Mutating a minibinder against a Leviviricetes coat protein

The target is a coat protein from Leviviricetes, with this sequence: MLGDLTLNTLTFVKTEADSQTGSKWKETSRGVNLPENLTLRSQPYVDSKTKKSGIQTQLFLERIVTLADTTLGGPSASLVVRVPSDSGVVASDVASLITRLVNLLHGTSNTLGLDLKDEIFNDGQK

The binder starts out as: QAELLLAIAMSAGGIQVALMIFKNPPPGQGAWDAMSEEEQEEFLEEMPLPADPTPEELEAFRERLRALMRRQREEQ

The predicted pose of the binder on its target:
Amino acid sequence: MLGDLTLNTLTFVKTEADSQTGSKWKETSRGVNLPENLTLRSQPYVDSKTKKSGIQTQLFLERIVTLADTTLGGPSASLVVRVPSDSGVVASDVASLITRLVNLLHGTSNTLGLDLKDEIFNDGQK
Amino acid sequence: QAELLLAIAMSAGGIQVALMIFKNPPPGQGAWDAMSEEEQEEFLEEMPLPADPTPEELEAFRERLRALMRRQREEQ
């Protein structure tokens, strides 16, 4: 069971501890009305084509900012992991795949690259 | 108006991982949850990136992302 988190120097205080459908955290260093909200939840899935089943886990993070039109909004990210119930799939397999995804985004080689990052994440505001 | 900034799907050994990043979606709603079950399954099939991509595979993936971003801008 996870408690409060520190992510990239920011403190996320746990606000919901529902172990069945999800957990939520809130980061409020910019003020309570401009939070980052983190949600972690898991649920069963069945692939409609293959009929394989397992557990789907979603990690959702949003950062709330004041937009140019003065409304609230901002970027968000969803990481979804589907792990089949097959006995041949172990925790290290899942961890390895997630690590390679992270390295692709933030690694030192064989990554998406800085200029593609600017094209994708930040429309040239730099 | 939500704008898709990044979509990656990887698989190995039956494990599937998808990452989606949006610029300005409505607060509290993730793009994955907004998809139907069929759209979710199709997404996992359409954007595969090998877990250890070659430089050629990475460049091809970059081009698919650029094309997706271009289409998204044109549809606004």

All structures and binding effects here are computed, and none has been tested experimentally.

I'd call the binder mutations Ile8 to Asp and Arg66 to Tyr a predicted loser against the starting design. Ile8, on the first strand, rests against the target's Leu101 and Leu105. Asp keeps those neighbors, but placing a charge among leucines is probably costly. On the second helix, Tyr66 trades a salt bridge with target Glu119 for a hydrogen bond and packing around it. Either mutation could be responsible, and neither is kept.

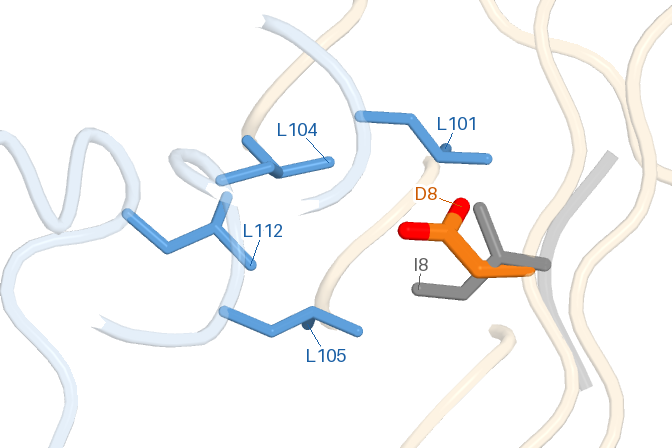
Ile8 to Asp near target Leu101 and Leu105, with the old side chain gray, the new one orange and target residues blue. Throughout, dashed lines are the polar contacts of just the one model drawn; the text goes by what most predictions agree on, which may be fewer bonds.

Here's the deal with Glu41 to Asn: it is predicted to bind about the same. Glu41, on the binder's first helix, hydrogen bonds to target Ser48 but sits near another negative charge, target Asp47. Asn removes that repulsion and hydrogen bonds to the target's Ser48 and Arg82, while giving up some packing. The effects may cancel, and Glu stays.

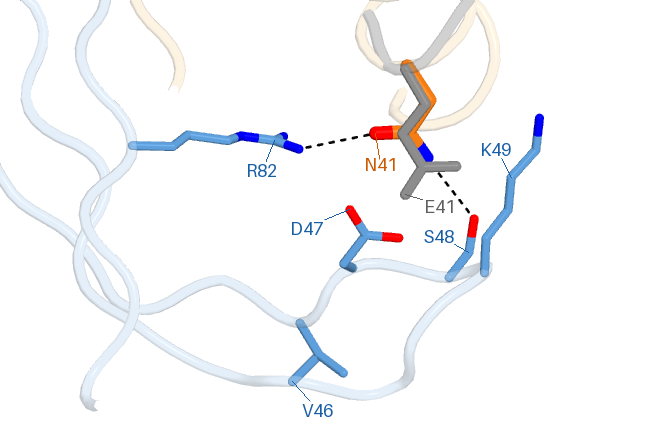
Glu41 to Asn beside target Asp47, Ser48 and Arg82.

Next, Met10 to Phe with Lys23 to Phe. Predicted call: reduced binding. Met10, on the first strand, lies against the target's helical Leu97, Leu101 and Leu104. Phe also reaches target Arg100, and Phe23 settles on target Pro75, which Lys only grazed. But the binder's Leu49 and Leu58 lose their packing, so the rigid rings may be displacing other parts of the interface. Both are dropped.

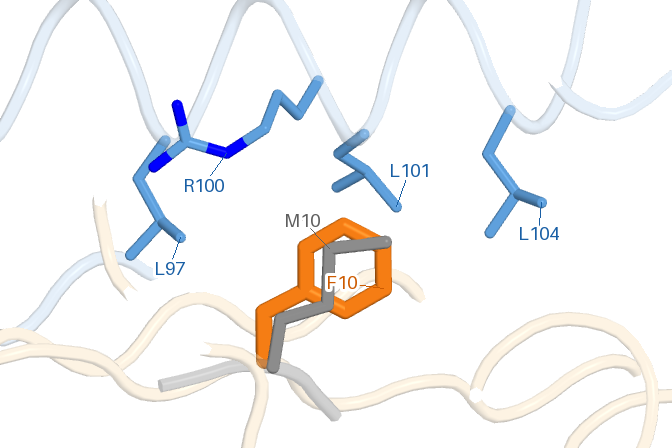
Met10 to Phe among target Leu97, Arg100, Leu101 and Leu104.

I'd call Gln40 to Tyr a predicted winner. From the first helix, Gln40 only brushes target Arg82, whereas Tyr lies against both Arg82 and Val80 of that strand. A flat ring suits a valine and the long stem of an arginine, which likely explains the gain. The backbone of binder Ala31 also picks up hydrogen bonds to target Gln58 and Ser78. This becomes the best design so far.

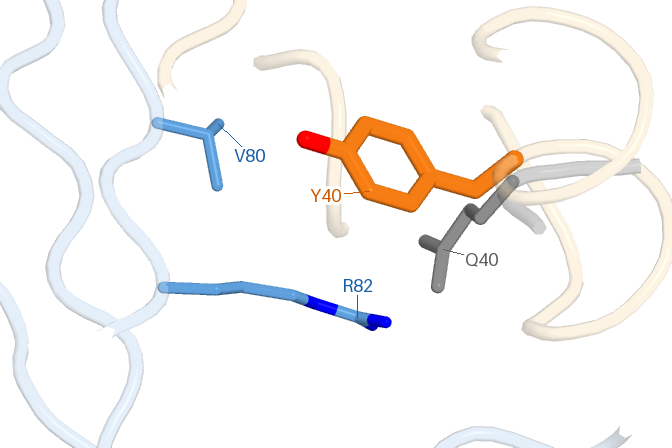
Gln40 to Tyr next to target Val80 and Arg82.

With Ile15 to Val and Arg66 to Val, the modeled binding is about the same as for the best design so far. On the second strand, the shorter Val15 holds on to the target's Val94 and Leu97 but no longer reaches Val89 or Asp93. Val66 gives up the salt bridge to target Glu119. Neither loss seems to matter much, and the mutant is set aside.

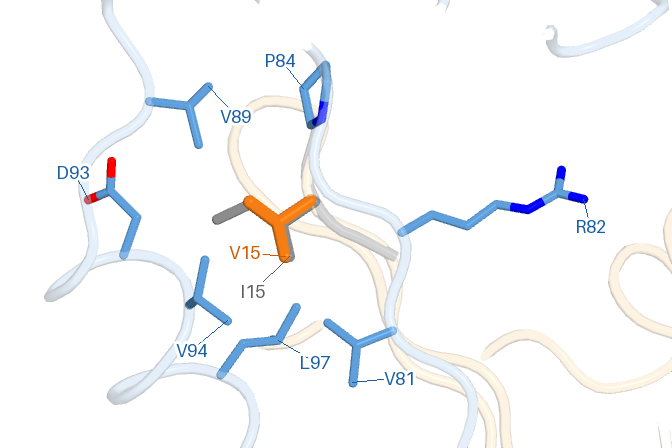
Ile15 to Val near target Val89, Asp93, Val94 and Leu97.

For Glu37 to Tyr with Arg73 to Lys, the predicted call is no real change. Position 37, on the first helix, exchanges a salt bridge with target Arg82 for packing on target Gln56 and a hydrogen bond to the backbone of target Pro44. That may be an even trade. Position 73 hardly meets the target either way. Neither mutation is carried forward.

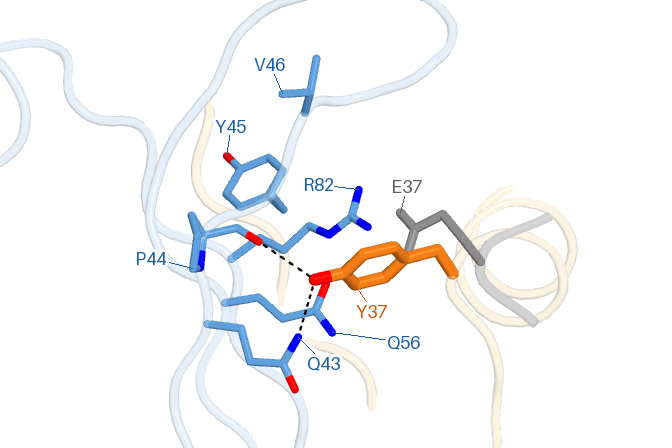
Glu37 to Tyr with target Pro44, Gln56 and Arg82.

I'd call Met69 to Leu neutral for predicted binding. In the best design so far, this second-helix methionine has no consistent contact with the target. Leu reaches target Ile120, a reasonable hydrophobic match, but apparently too minor to count. Met stays.

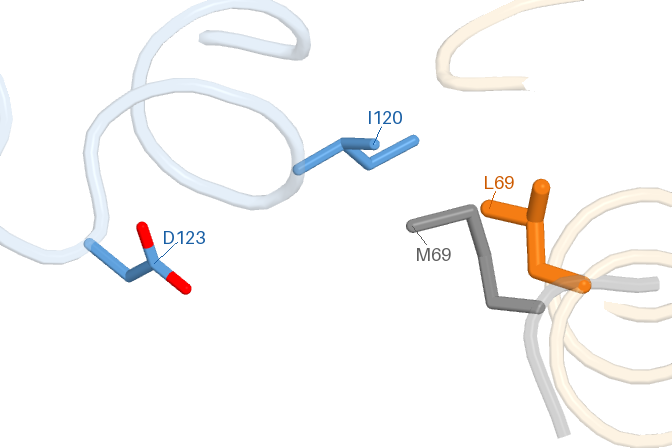
Met69 to Leu near target Ile120 and Asp123.

Here's the deal with Gln16 to Met and Leu49 to His: predicted binding is far worse, and no reliable complex emerges. Before the change, Gln16 pairs its backbone with target Arg82, and Leu49, in a loop, leans on target Leu104. Met can make the same backbone bonds, so the loss of a greasy contact to polar His is a plausible cause, though I can't separate the two. Both are discarded.

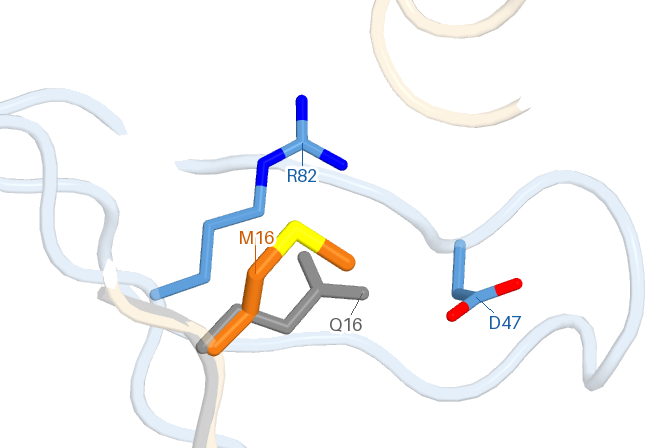
Gln16 to Met beside target Asp47 and Arg82.

Now Trp32 to Ser with Phe61 to Ser. Predicted call: weaker binding. Trp32 reaches from a binder loop across the target's sheet, touching Arg41, Gln56, Gln58 and Val80, among others. Little Ser manages only a glancing contact with target Arg41. That lost coverage is the likely problem, although Phe61, which has no stable target contact here, could be supporting the binder's own fold. Neither is kept.

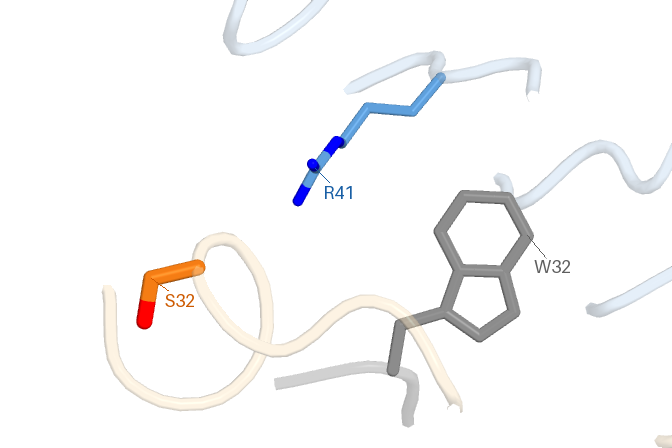
Trp32 to Ser near target Arg41, with the old binder laid onto the new pose.

I'd call Pro25 to Ser with Gln29 to Tyr a winner for predicted binding. Pro25, at the end of the second strand, scarcely meets the target. Ser pairs its backbone with target Gly74 and hydrogen bonds to target Ser76. Unlike proline, it has a backbone NH and a hydroxyl to offer, so it plausibly extends the strand pairing. Loop residue Tyr29 only skims the target's Phe60 and Ser76, but may contribute too. Both join the best design so far.

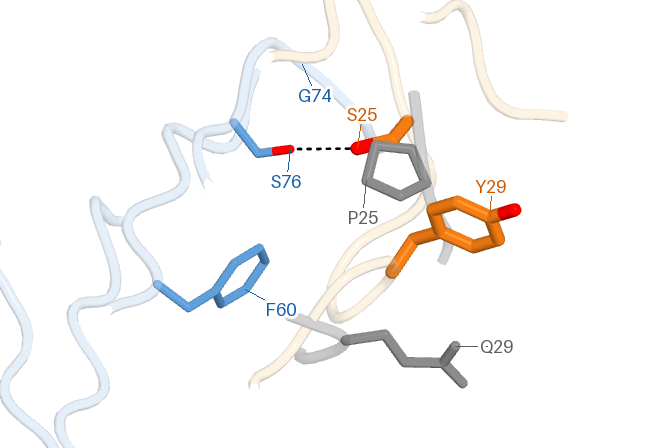
Pro25 to Ser and Gln29 to Tyr with target Phe60, Gly74 and Ser76.

The mutant combining Tyr29 to Gln and Ala31 to Ile is predicted to bind far worse, with no trustworthy pose. Ala31 sits in the loop against target Phe60, where a bulky, branched Ile may not fit. Gln29 was present in earlier designs that modeled well, which points toward Ile31 without proving it. Tyr29 and Ala31 remain.

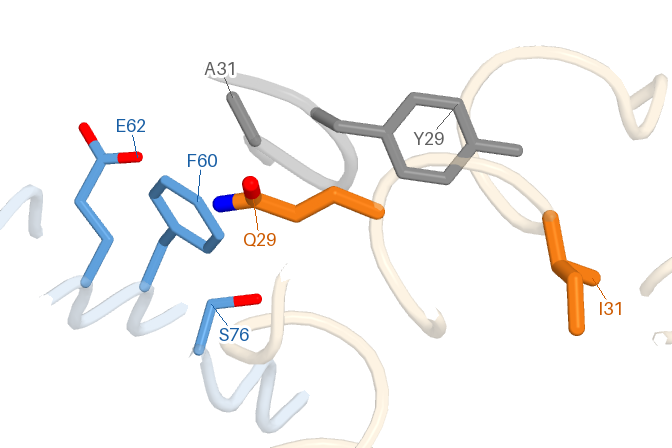
Tyr29 to Gln and Ala31 to Ile near target Phe60, Glu62 and Ser76, with the mutant laid onto the earlier design's pose.

On to Ala31 to Ser. Predicted call: little effect on binding. Ser touches target Phe60 just as Ala does, consistent with a tight spot where small size matters more than polarity. Ala is retained.

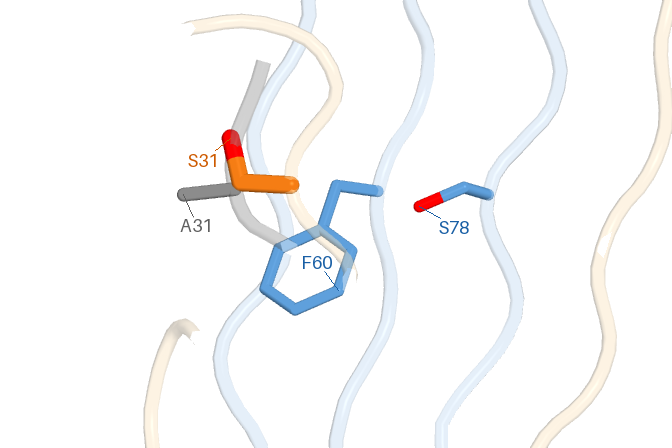
Ala31 to Ser beside target Phe60 and Ser78.

I'd call Glu3 to Asp with Lys23 to Leu neutral in the prediction. Neither acid at position 3, on the first strand, holds a contact with the target. On the second strand, Leu23 grazes the target's Gly74 and Pro75 much as Lys does. Both positions look peripheral, and both are left as they were.

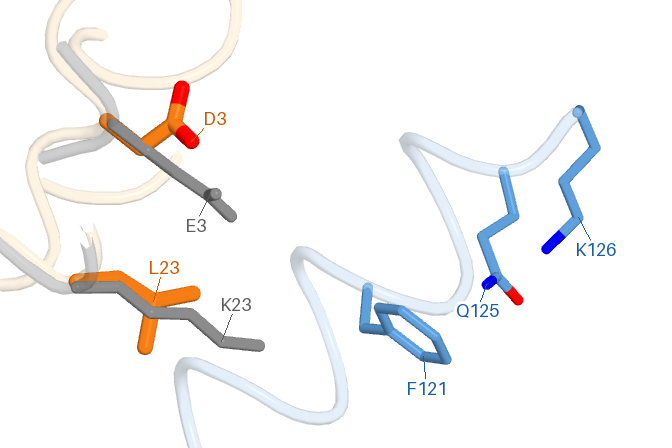
Lys23 to Leu and Glu3 to Asp, with target Phe121, Gln125 and Lys126.

Here's the deal with Ile8 to Thr and Tyr29 to Asn: the mutant is expected to bind worse. Thr8 still meets target Leu101, and Asn29 still brushes target Phe60, so the contacts alone say little. Thr offers less hydrophobic surface, which would fit the earlier result with Asp8, but losing the Tyr29 ring may also count. Both are dropped.

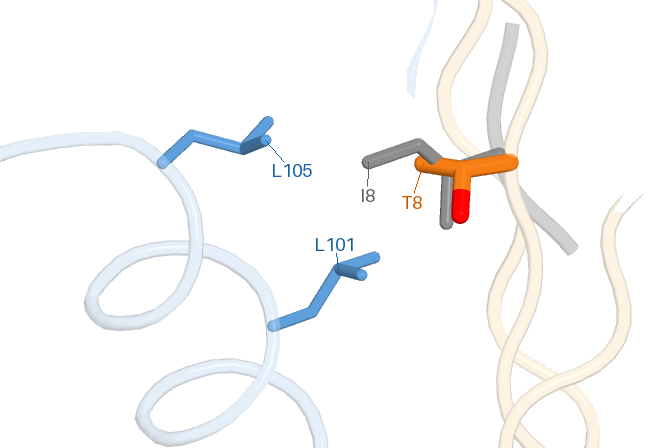
Ile8 to Thr next to target Leu101 and Leu105.

For Glu41 to Arg with Met69 to Val, the predicted call is enhanced binding. Arg41 turns the repulsion from target Asp47 into a salt bridge and lies along target Lys49. Binder Glu37 takes over hydrogen bonding to target Ser48, though it now sits near Asp47 itself. Position 69 has no lasting target contact before or after, so Arg is the likelier contributor. Since Asn41 made no difference, attraction may be needed beyond simply removing the repulsion. Both mutations enter the best design so far.

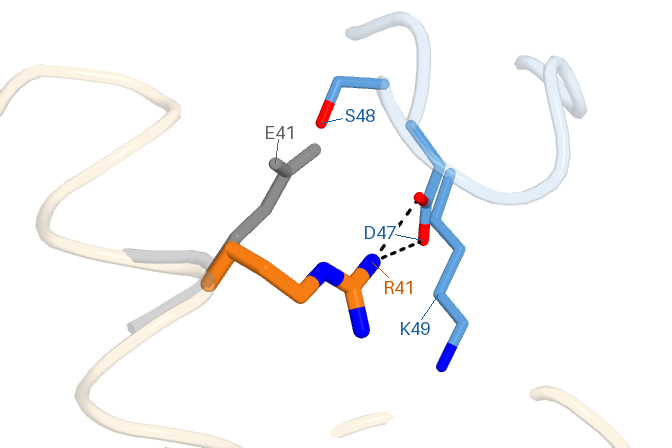
Glu41 to Arg with target Asp47, Ser48 and Lys49.

I'd call Ile15 to Val, this time alone, neutral for predicted binding. Val again keeps the target's Val94 and Leu97 while letting go of Val89 and Asp93. A smaller hydrophobic side chain seems sufficient here, but brings no advantage, so Ile stays.

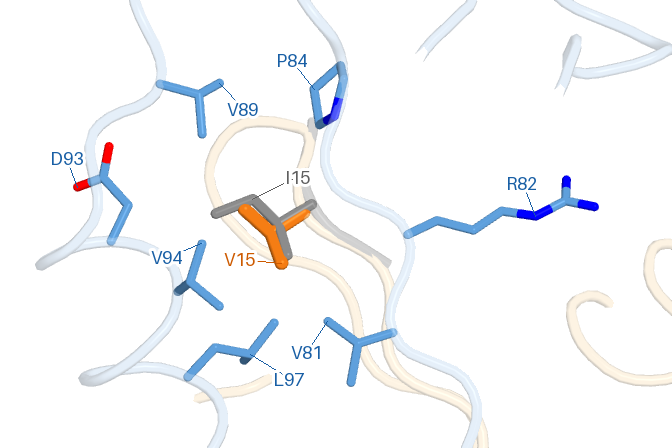
Ile15 to Val among target Val89, Asp93, Val94 and Leu97.

With Gln16 to Pro, the binder is predicted to bind far worse. Gln16 by now hydrogen bonds to target Asp47 as well as pairing with the backbone of target Arg82. Pro loses the Asp47 bond, though it still bonds to and packs against Arg82. Proline has no backbone NH and fits poorly in a sheet, so it probably strains the pairing strand. Gln is kept.

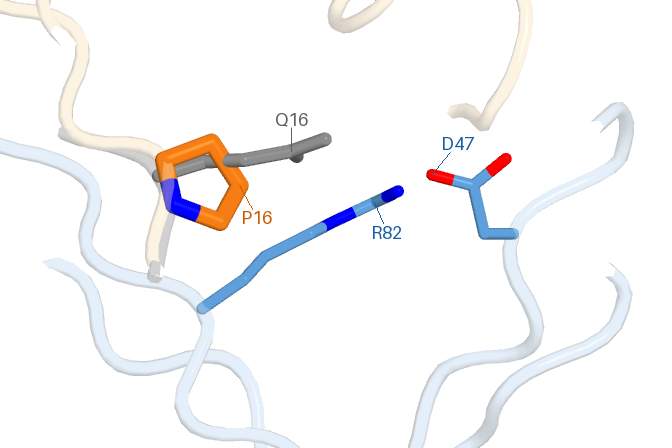
Gln16 to Pro beside target Asp47 and Arg82.

Next is Ala12 to Asp with Lys23 to Asn. Predicted call: essentially unchanged binding. On the first strand, Asp12 keeps Ala's contact with target Leu97 and adds a salt bridge to target Arg100. The cost of a charge beside leucine may offset that gain. Asn23 stays at the fringe, by the target's Gly74 and Pro75. Neither is adopted.

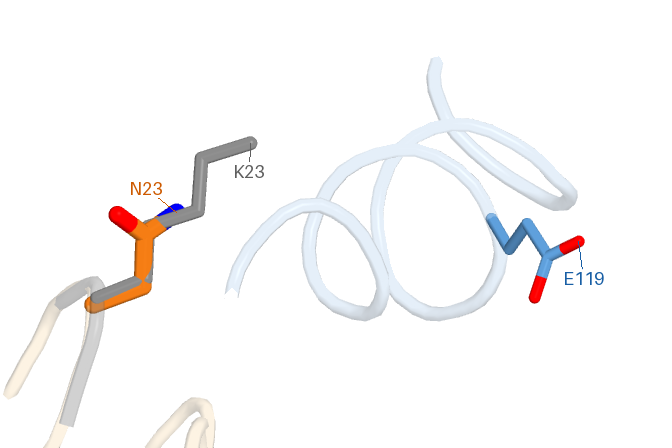
Lys23 to Asn, shown with target Glu119.

I'd call Ile21 to Glu with Glu37 to Gln a heavy loser in the prediction, which finds no confident arrangement of the two proteins. Ile21, on the second strand, lightly touches the target's Ser76, Ala77 and Leu116, a mostly uncharged setting that likely disfavors Glu. Gln37 cannot make Glu's salt bridge to target Arg82, but the earlier Tyr37 mutant lost that without harm. I therefore suspect Glu21 more, and neither is kept.

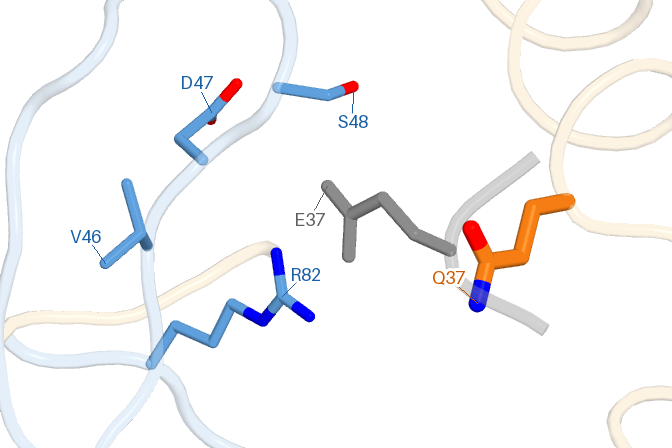
Glu37 to Gln near target Asp47, Ser48 and Arg82, with the mutant laid onto the earlier design's pose.

The overall best design carries Pro25 to Ser, Gln29 to Tyr, Gln40 to Tyr, Glu41 to Arg and Met69 to Val. Its interface is modeled with confidence, and it is predicted to bind far better than the start.

Its sequence is: QAELLLAIAMSAGGIQVALMIFKNSPPGYGAWDAMSEEEYREFLEEMPLPADPTPEELEAFRERLRALVRRQREEQ

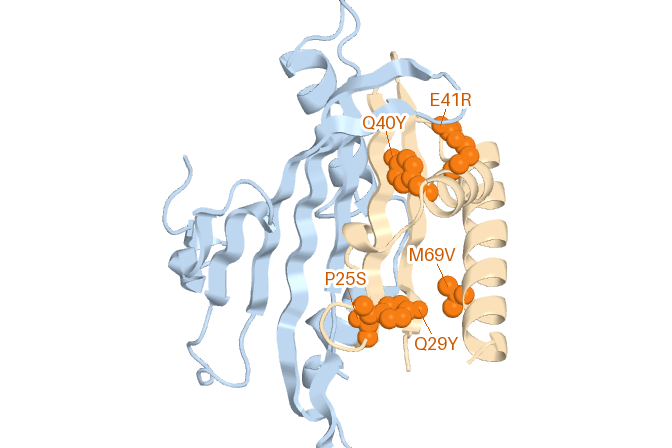
The whole final complex, with the target pale blue, the binder pale orange and side chains that differ from the start as orange spheres.

For this target, the predictions favor an unbroken binder strand whose Gln16, Ala18, Met20, Phe22 and Ser25 pair with the target's backbone from Arg82 to Gly74. Hydrophobic side chains at binder positions 8, 10, 15, 17 and 19 cover the target's adjoining strand and its helix around Leu97 and Leu101. In the binder's loop, the models favor a large aromatic at 32 and a small residue at 31. On its first helix, they favor Tyr40 over target Val80 and Arg82, the only gain traced to a single mutation, and a positive charge at 41 facing target Asp47.

The clearest thing to avoid is proline at binder position 16. On the less certain evidence of paired mutations, the predictions also discourage polar or charged residues at 8, 21 and 49, extra bulk at 10 and 31, and shrinking Trp32. An added contact does not guarantee better predicted binding, as Asp12 and Leu69 show.